# Mutating a nanobody against the toxin RelE

The target is the addiction module toxin RelE from Parvularculaceae.

Target sequence: MIRHHTVVETEEFAADARHLKISEEEVTRIITEVSLNPDGGDVIANSGGLRKVRIAGRGGGKSGGYRILVLYLNQTCPTYLFAILSKGERANFSKAELAELRMLAAETKRYWKERKR

Starting nanobody (the binder), numbered sequentially: EVQLVESGGGLVQPGGSLRLSCAASGVTSSDNVMGWFRQAPGKGREFVATHALTSRSGRTNYADSVKGRFTISRDNAGNSVYLQMNSLRAEDTAVYYCLFFDLSFTPSSSAGIYWGQGTQVTVSS

The predicted pose of the binder on its target:
Amino acid sequence: MIRHHTVVETEEFAADARHLKISEEEVTRIITEVSLNPDGGDVIANSGGLRKVRIAGRGGGKSGGYRILVLYLNQTCPTYLFAILSKGERANFSKAELAELRMLAAETKRYWKERKR
Amino acid sequence: EVQLVESGGGLVQPGGSLRLSCAASGVTSSDNVMGWFRQAPGKGREFVATHALTSRSGRTNYADSVKGRFTISRDNAGNSVYLQMNSLRAEDTAVYYCLFFDLSFTPSSSAGIYWGQGTQVTVSS
């Protein structure tokens, strides 16, 4: 039995996807890939669970793929999609973007720990 | 669809005080973080203060540069956040942005990081 991990899109991720003109079908594929491998990608040190996930572009598009800023906590908590960028537009998330999200990741982690145990 | 409306910015002399307010509408969860970030011209947005509210706790965090001078608080309903800024200095001059982040999850809701439009605070003699 294949179990999909719960994935939550943030408004910021949705706005990024609209800016990049990513189709609903492509967003669904991205969510599905994350839901099947929620602990994948490169861990960002000292971030409380933030990871950079690379997802290949698909279909007839000309993009070189995507990088997604993901918060993975554990197997029982939702995974959050915080931001997406297309490699054709920029290579990485800025230092300021990462600093903002670290604060929120820490609060999210505390919230889920308090509610589970 | 959380919407944030900030108010309370203005021009004030060094040593003066201002109180910023932010009202959130469209909130469907009582478990959230509200707070303030600021951005001075030519600089990145920086953390000022947050208030994390849950059924179990209310937790505040402050940037070191504002501890003892700024106080964050919430109204009883939890949908408005306030920043009392005392002993203001020239380096506090910035656009102050309200933040809302929904800590809860439901299958039909959109968890998000929501930002206000910003309110200008200028500290000048």
């Amino acid at each position: 039995m294949i179990r999909h991990h719960t994935v939550v899109e943030t408004e910021e991720f949705a706005a990024d996807a609209r800016h990049l003109k990513i189709s609903e079908e492509e967003v669904t594929r991205i969510i599905t890939e994350v839901s099947l491998n929620p602990d994948g990608g490169d861990v960002i040190a000292n971030s409380g669970g933030l990871r950079k996930v690379r997802i290949a572009g698909r279909g007839g598009g000309k993009s070189g793929g995507y990088r997604i800023l993901v918060l993975y906590l554990n197997q029982t908590c939702p995974t959050y999609l915080f931001a997406i960028l297309s490699k054709g537009e920029r290579a990485n998330f800025s230092k300021a973007e990462l600093a903002e999200l670290r604060m929120l990741a820490a609060e999210t982690k505390r919230y889920w720990k308090e509610r589970k145990r | 669809e959380v919407q944030l409306v900030e108010s309370g910015g203005g021009l004030v002399q060094p040593g003066g005080s201002l109180r910023l307010s932010c009202a959130a509408s469209g909130v469907t969860s009582s478990d959230n973080v509200m707070g303030w970030f600021r951005q001075a011209p030519g600089k990145g947005r920086e953390f000022v203060a947050t208030h994390a509210l849950t059924s179990r706790s209310g937790r505040t965090n402050y940037a070191d540069s504002v501890k003892g001078r700024f106080t964050i608080s919430r109204d009883n309903a939890g949908n408005s956040v306030y920043l009392q800024m005392n002993s203001l200095r020239a380096e506090d001059t910035a656009v102050y942005y309200c933040l809302f982040f929904d800590l809860s999850f439901t299958p039909s809701s959109s968890a998000g990081i929501y930002w206000g439009q910003g309110t200008q605070v200028t500290v000048s003699s």

Every structure and binding effect here comes from computation, not measurement.

## S104G/F105Y

Q: What does S104G/F105Y do to the starting binder?

A: No change is predicted, so the start remains the running best. The start has no reliable placement on RelE. In the mutant's CDR3, Y105 lies against target T6, V8 and P78, while G104 grazes target Y111, without evident benefit.

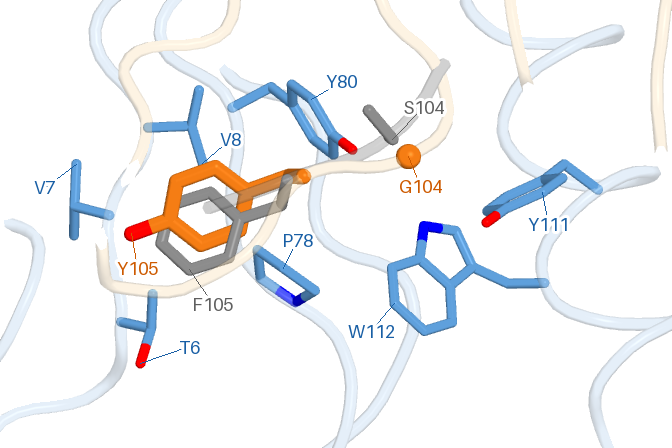
S104G/F105Y near target T6, V8, P78 and Y111, with old side chains gray, new ones orange and target residues blue. In every panel, a dashed line is a polar contact in that particular model; the text goes by what most predictions agree on, which may be fewer bonds.

## L103F

Q: How does L103F, in CDR3, fare?

A: It performs about like the start in silico and is dropped. The larger ring rests on target E107, T108 and Y111, but covering that helix surface is apparently not enough.

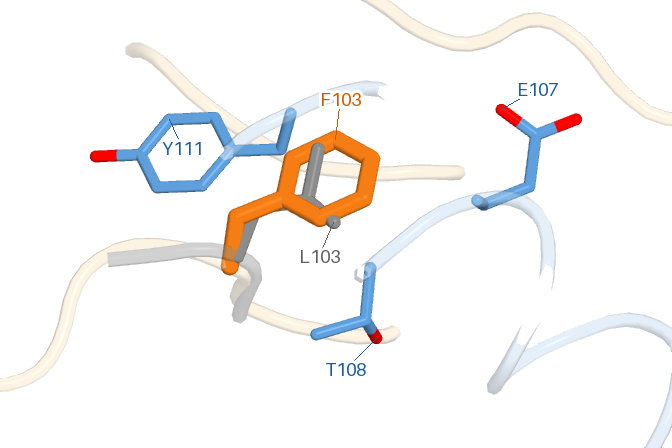
L103F with target E107, T108 and Y111.

## L99F/F105P

Q: What follows from L99F/F105P, both in CDR3?

A: The calculation is indifferent, and neither mutation is kept. One enlarges a hydrophobic side chain and the other restricts the backbone, but both designs dock too uncertainly to compare contacts.

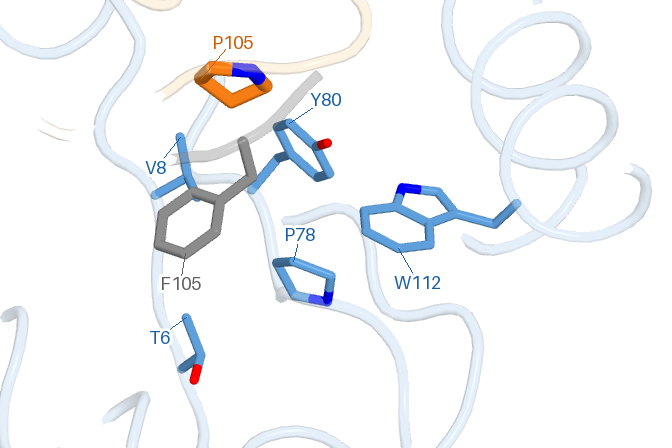
F105P near target T6, V8, P78, Y80 and W112.

## S57N/G112I

Q: What about S57N/G112I, in CDR2 and CDR3 respectively?

A: Predicted binding stays about level, and the start is retained. Both mutations add bulk, but the binding mode remains unresolved, so contacts offer no explanation.

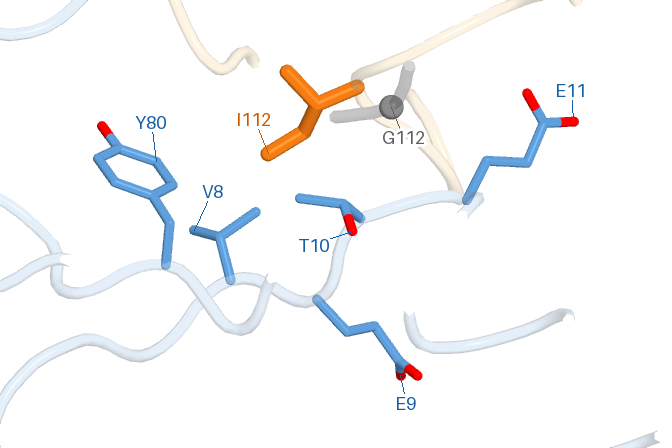
G112I near target V8, E9, T10, E11 and Y80.

## F101Y/S110R

Q: How does F101Y/S110R, in CDR3, compare?

A: This mutant is expected to be a stronger binder and becomes the running best. A defined pose emerges, with binder Y101 against target L104 and T108, hydrogen bonding to the latter. Binder R110 lies along target E9, T10, E11 and A14 and forms salt bridges with both glutamates, despite the nearby positive charge of target R18.

Tyrosine adds a hydroxyl that phenylalanine lacks, and arginine suits an acidic patch. Either or both may explain the gain.

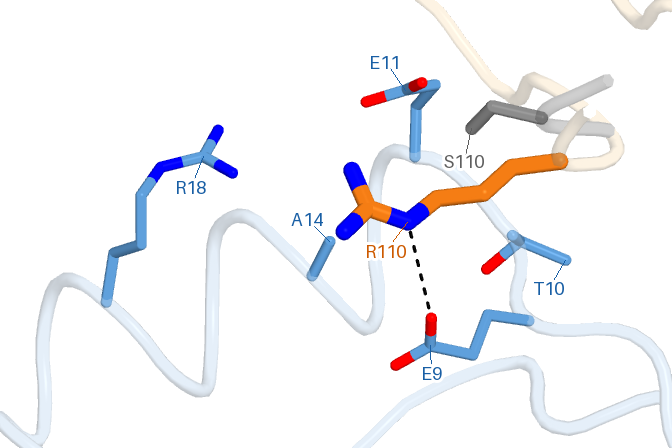
S110R with target E9, T10, E11, A14 and R18.

## S55E/R56Y/I113A

Q: What does S55E/R56Y/I113A do?

A: It brings a predicted gain, and all three mutations carry forward. In CDR2, binder position 55 stays unengaged, while Y56 meets target E114 and R115, where arginine had no lasting contact. In CDR3, I113 lay against target T10, F82 and L104; A113 instead touches target E12 and hydrogen bonds to it through the backbone.

Binder F105 loses target T6, and binder A111 loses target T10 and a backbone hydrogen bond to target E9. The smaller alanine may let the loop resettle, though its share cannot be separated from the others.

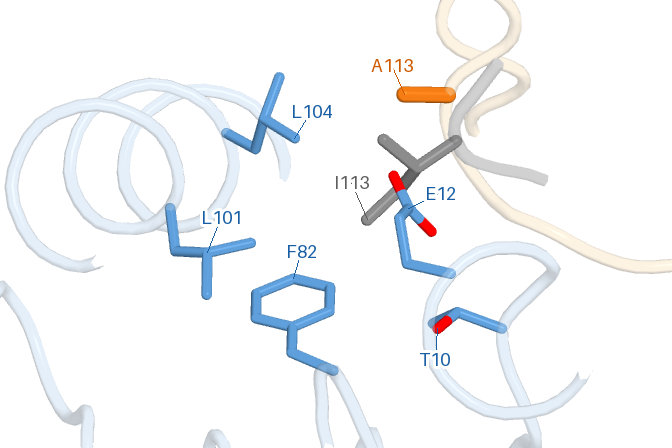
I113A with target T10, E12, F82 and L104.

## R59W/Y101N/L103M

Q: How does the complex respond to R59W/Y101N/L103M?

A: The mutant is predicted to destabilize it greatly and is discarded. Previously, binder R59 in CDR2 formed a salt bridge with target E114 and lay against the like-charged target R110. In CDR3, Y101 engaged target L104 and T108, and L103 touched target Y111.

The mutant has no dependable pose. Tryptophan cannot form the salt bridge and asparagine lacks the ring, both plausible causes, but no mutation is isolated.

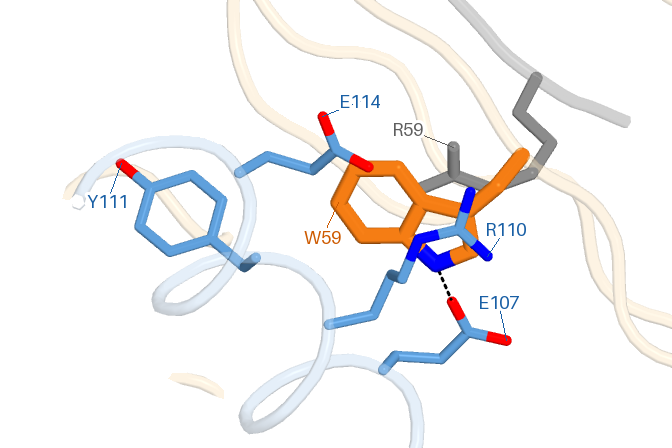
R59W near target E107, R110, Y111 and E114.

## G58D/F105P/S109G

Q: What is the effect of G58D/F105P/S109G?

A: There is no appreciable predicted gain or loss, and the running best stands. Binder positions 58 in CDR2 and 109 in CDR3 make no persistent contact before or after. Binder position 105 trades target V8 for target W112, perhaps an even exchange of hydrophobic partners.

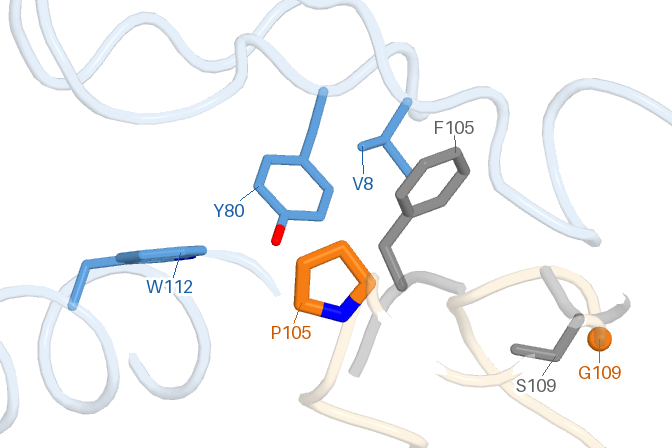
F105P/S109G near target V8, Y80 and W112.

## D102R/S104G/F105P

Q: How does D102R/S104G/F105P, all in CDR3, perform?

A: It outperforms the running best in silico and replaces it. Binder position 102 stays out of contact, G104 brushes target Y80 and Y111 where serine was unengaged, and P105 keeps phenylalanine's contact with target V8.

Elsewhere, binder L103 gains a backbone hydrogen bond to target Y80 and contact with target E107. Binder D31 forms a salt bridge with target R115, while binder R110 loses target T10. Glycine and proline may reshape the loop, and D102R may complement nearby target acids at a distance. S104G and F105P each appeared earlier without a gain, so the combination or background may matter.

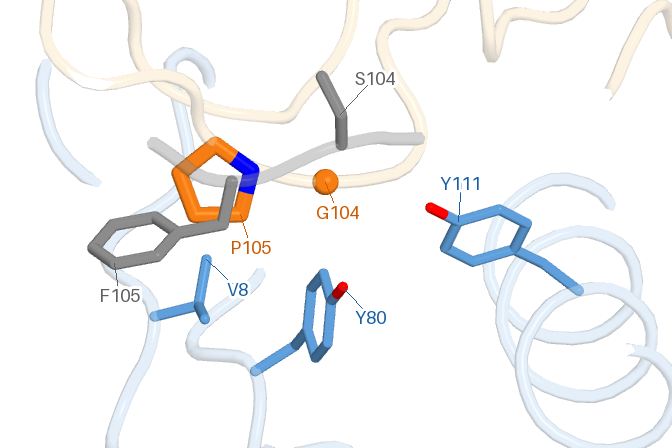
S104G/F105P with target V8, Y80 and Y111.

## V33L/R59A/Y101R

Q: What happens with V33L/R59A/Y101R?

A: A large loss is predicted, so none is kept. In the running best, V33 in CDR1 touches target E107, with which binder R59 now forms its salt bridge. Binder Y101 sits against target F82 and L104 and hydrogen bonds to target T108.

The mutant cannot be placed reliably. Leucine may crowd the site, alanine removes the salt bridge, and arginine brings charge to a hydrophobic patch; any could contribute.

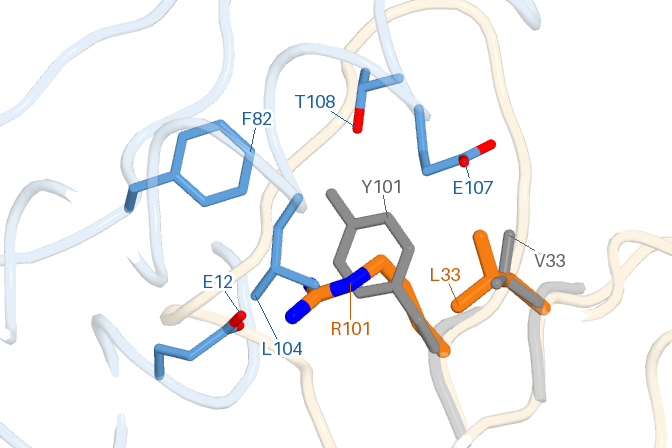
V33L/Y101R laid onto the earlier design's pose, with target F82, L104, E107 and T108.

## Y56R/Y101D/Y114M

Q: How is Y56R/Y101D/Y114M judged?

A: It is strongly disfavored by the calculation and set aside. Binder Y56 lay against target E114 and R115, Y101 against target F82 and L104, and Y114 in CDR3 against target E11. With these rings gone, the pose becomes uncertain. Aspartate seems poorly suited to the hydrophobic site of binder 101, though the other mutations may share responsibility.

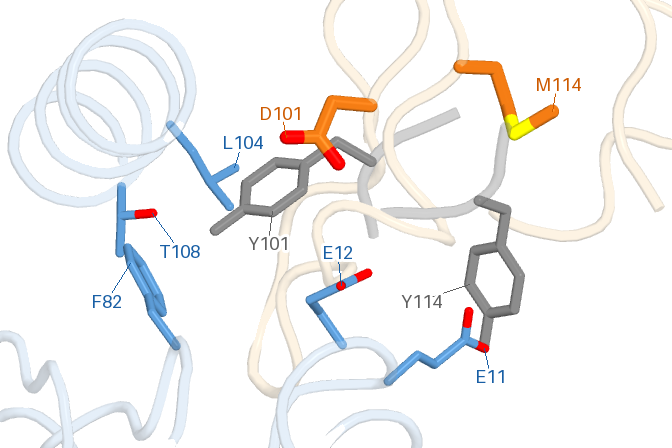
Y101D/Y114M near target E11, E12, F82, L104 and T108.

## G58D

Q: What does G58D do alone?

A: This mutant is expected to be a much weaker binder, and glycine stays. Neither residue has a lasting target contact. Binder T54 gains target E114, but binder Y101 loses target F82, L103 loses its backbone hydrogen bond to target Y80, and A113 loses its packing with target E12.

The effect seems indirect, perhaps through CDR2 shape. G58D was tolerated alongside F105P/S109G in an earlier background, so its cost appears to depend on context.

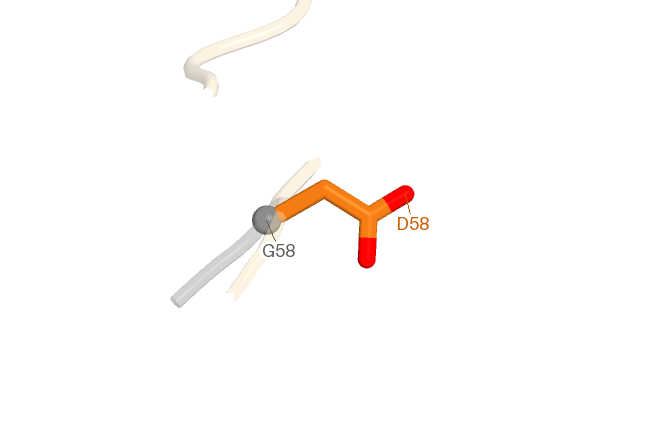
G58D with the old binder laid onto the new pose and no target residue close enough to draw.

## R59G/R110T/G112S

Q: Where does R59G/R110T/G112S leave the design?

A: It underperforms badly in silico, leaving the running best unchanged. Binder R59 had a salt bridge with target E107, binder R110 had one with target E11, and binder G112 skimmed target T10, E11 and E12. No trustworthy pose remains. Losing both positive charges is a plausible cause, and serine may also crowd the space glycine occupied.

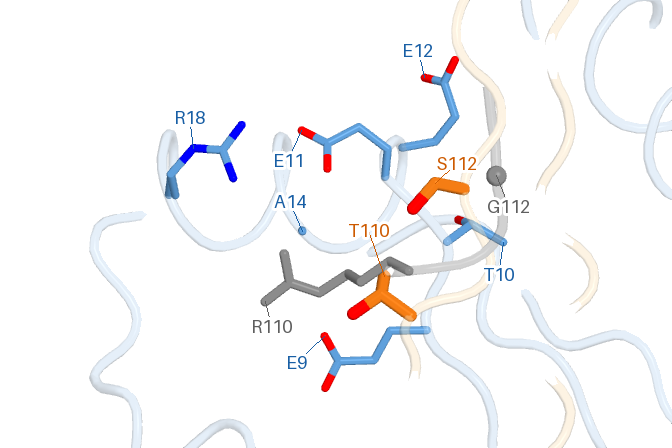
R110T/G112S near target E9, T10, E11, E12, A14 and R18.

## S29F

Q: What comes of S29F, in CDR1?

A: It is predicted to stabilize the complex and becomes the running best. Neither serine nor phenylalanine consistently touches RelE, so contacts do not explain the gain. An effect on loop shape is only a conjecture.

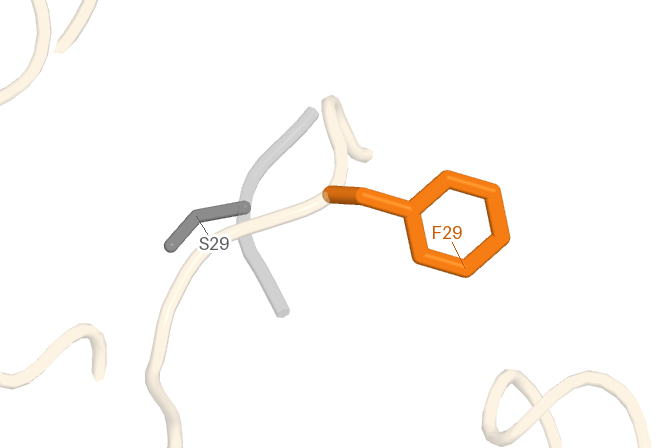
S29F, with no target residue close enough to draw.

## V33K/R110H

Q: How does V33K/R110H compare?

A: The predicted loss is large, and the mutant is dropped. Binder V33 touched target E107, and binder R110 formed salt bridges with target E9 and E11; the mutant has no well-defined pose. Histidine is shorter and mostly uncharged, so probably cannot replace those bridges. Lysine might seem to suit target E107, but could be too long for valine's space. Their effects are not separated.

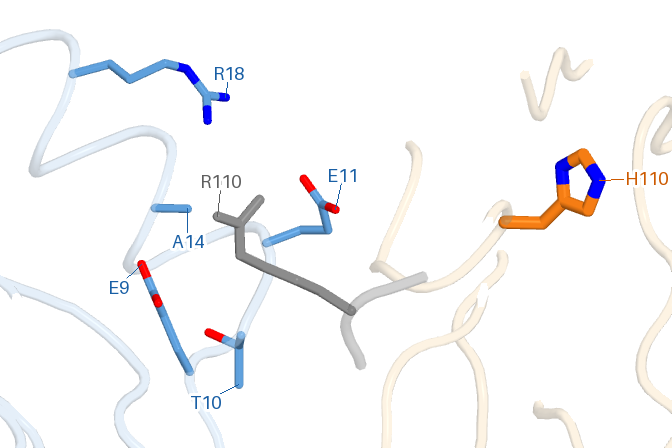
R110H laid onto the earlier design's pose, with target E9, T10, E11, A14 and R18.

## What RelE wants from a binder

The overall best carries S29F/S55E/R56Y/F101Y/D102R/S104G/F105P/S110R/I113A. It is expected to be a far stronger binder than the start, with a confidently modelled interface.

Final sequence: EVQLVESGGGLVQPGGSLRLSCAASGVTFSDNVMGWFRQAPGKGREFVATHALTEYSGRTNYADSVKGRFTISRDNAGNSVYLQMNSLRAEDTAVYYCLFYRLGPTPSSRAGAYWGQGTQVTVSS

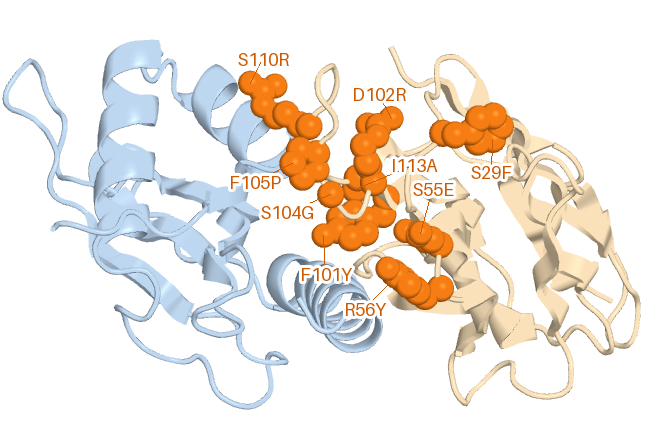
The whole final complex, with the target pale blue, the binder pale orange and side chains that differ from the start as orange spheres.

The predictions favor an aromatic hydrogen bonder at binder 101, against target F82, L104 and T108, and a long positive side chain at binder 110, reaching target E9 and E11. Binder R59 pairs with target E114 or E107, depending on the model. These preferences rest on combined mutations.

Around them, the calculation favors a CDR3 with G104, P105 on target V8, and a small residue at 113. Binder L103, A111 and A113 make backbone hydrogen bonds to target Y80, E11 and E12 respectively, and binder Y114 also engages target E11.

Along the target's C-terminal helix, binder D31 and T54 meet target Y111, V33 meets target E107, Y56 meets target R115, and S57 hydrogen bonds to target E114. The framework contributes too: binder F37 and F47 cover target M103, and R45 forms a salt bridge with target E100.

The predictions disfavor mutants that remove binder R59 or R110, put a charged or small polar residue at 101, or enlarge V33. In this background they also favor G58 and F29, although neither consistently touches the target.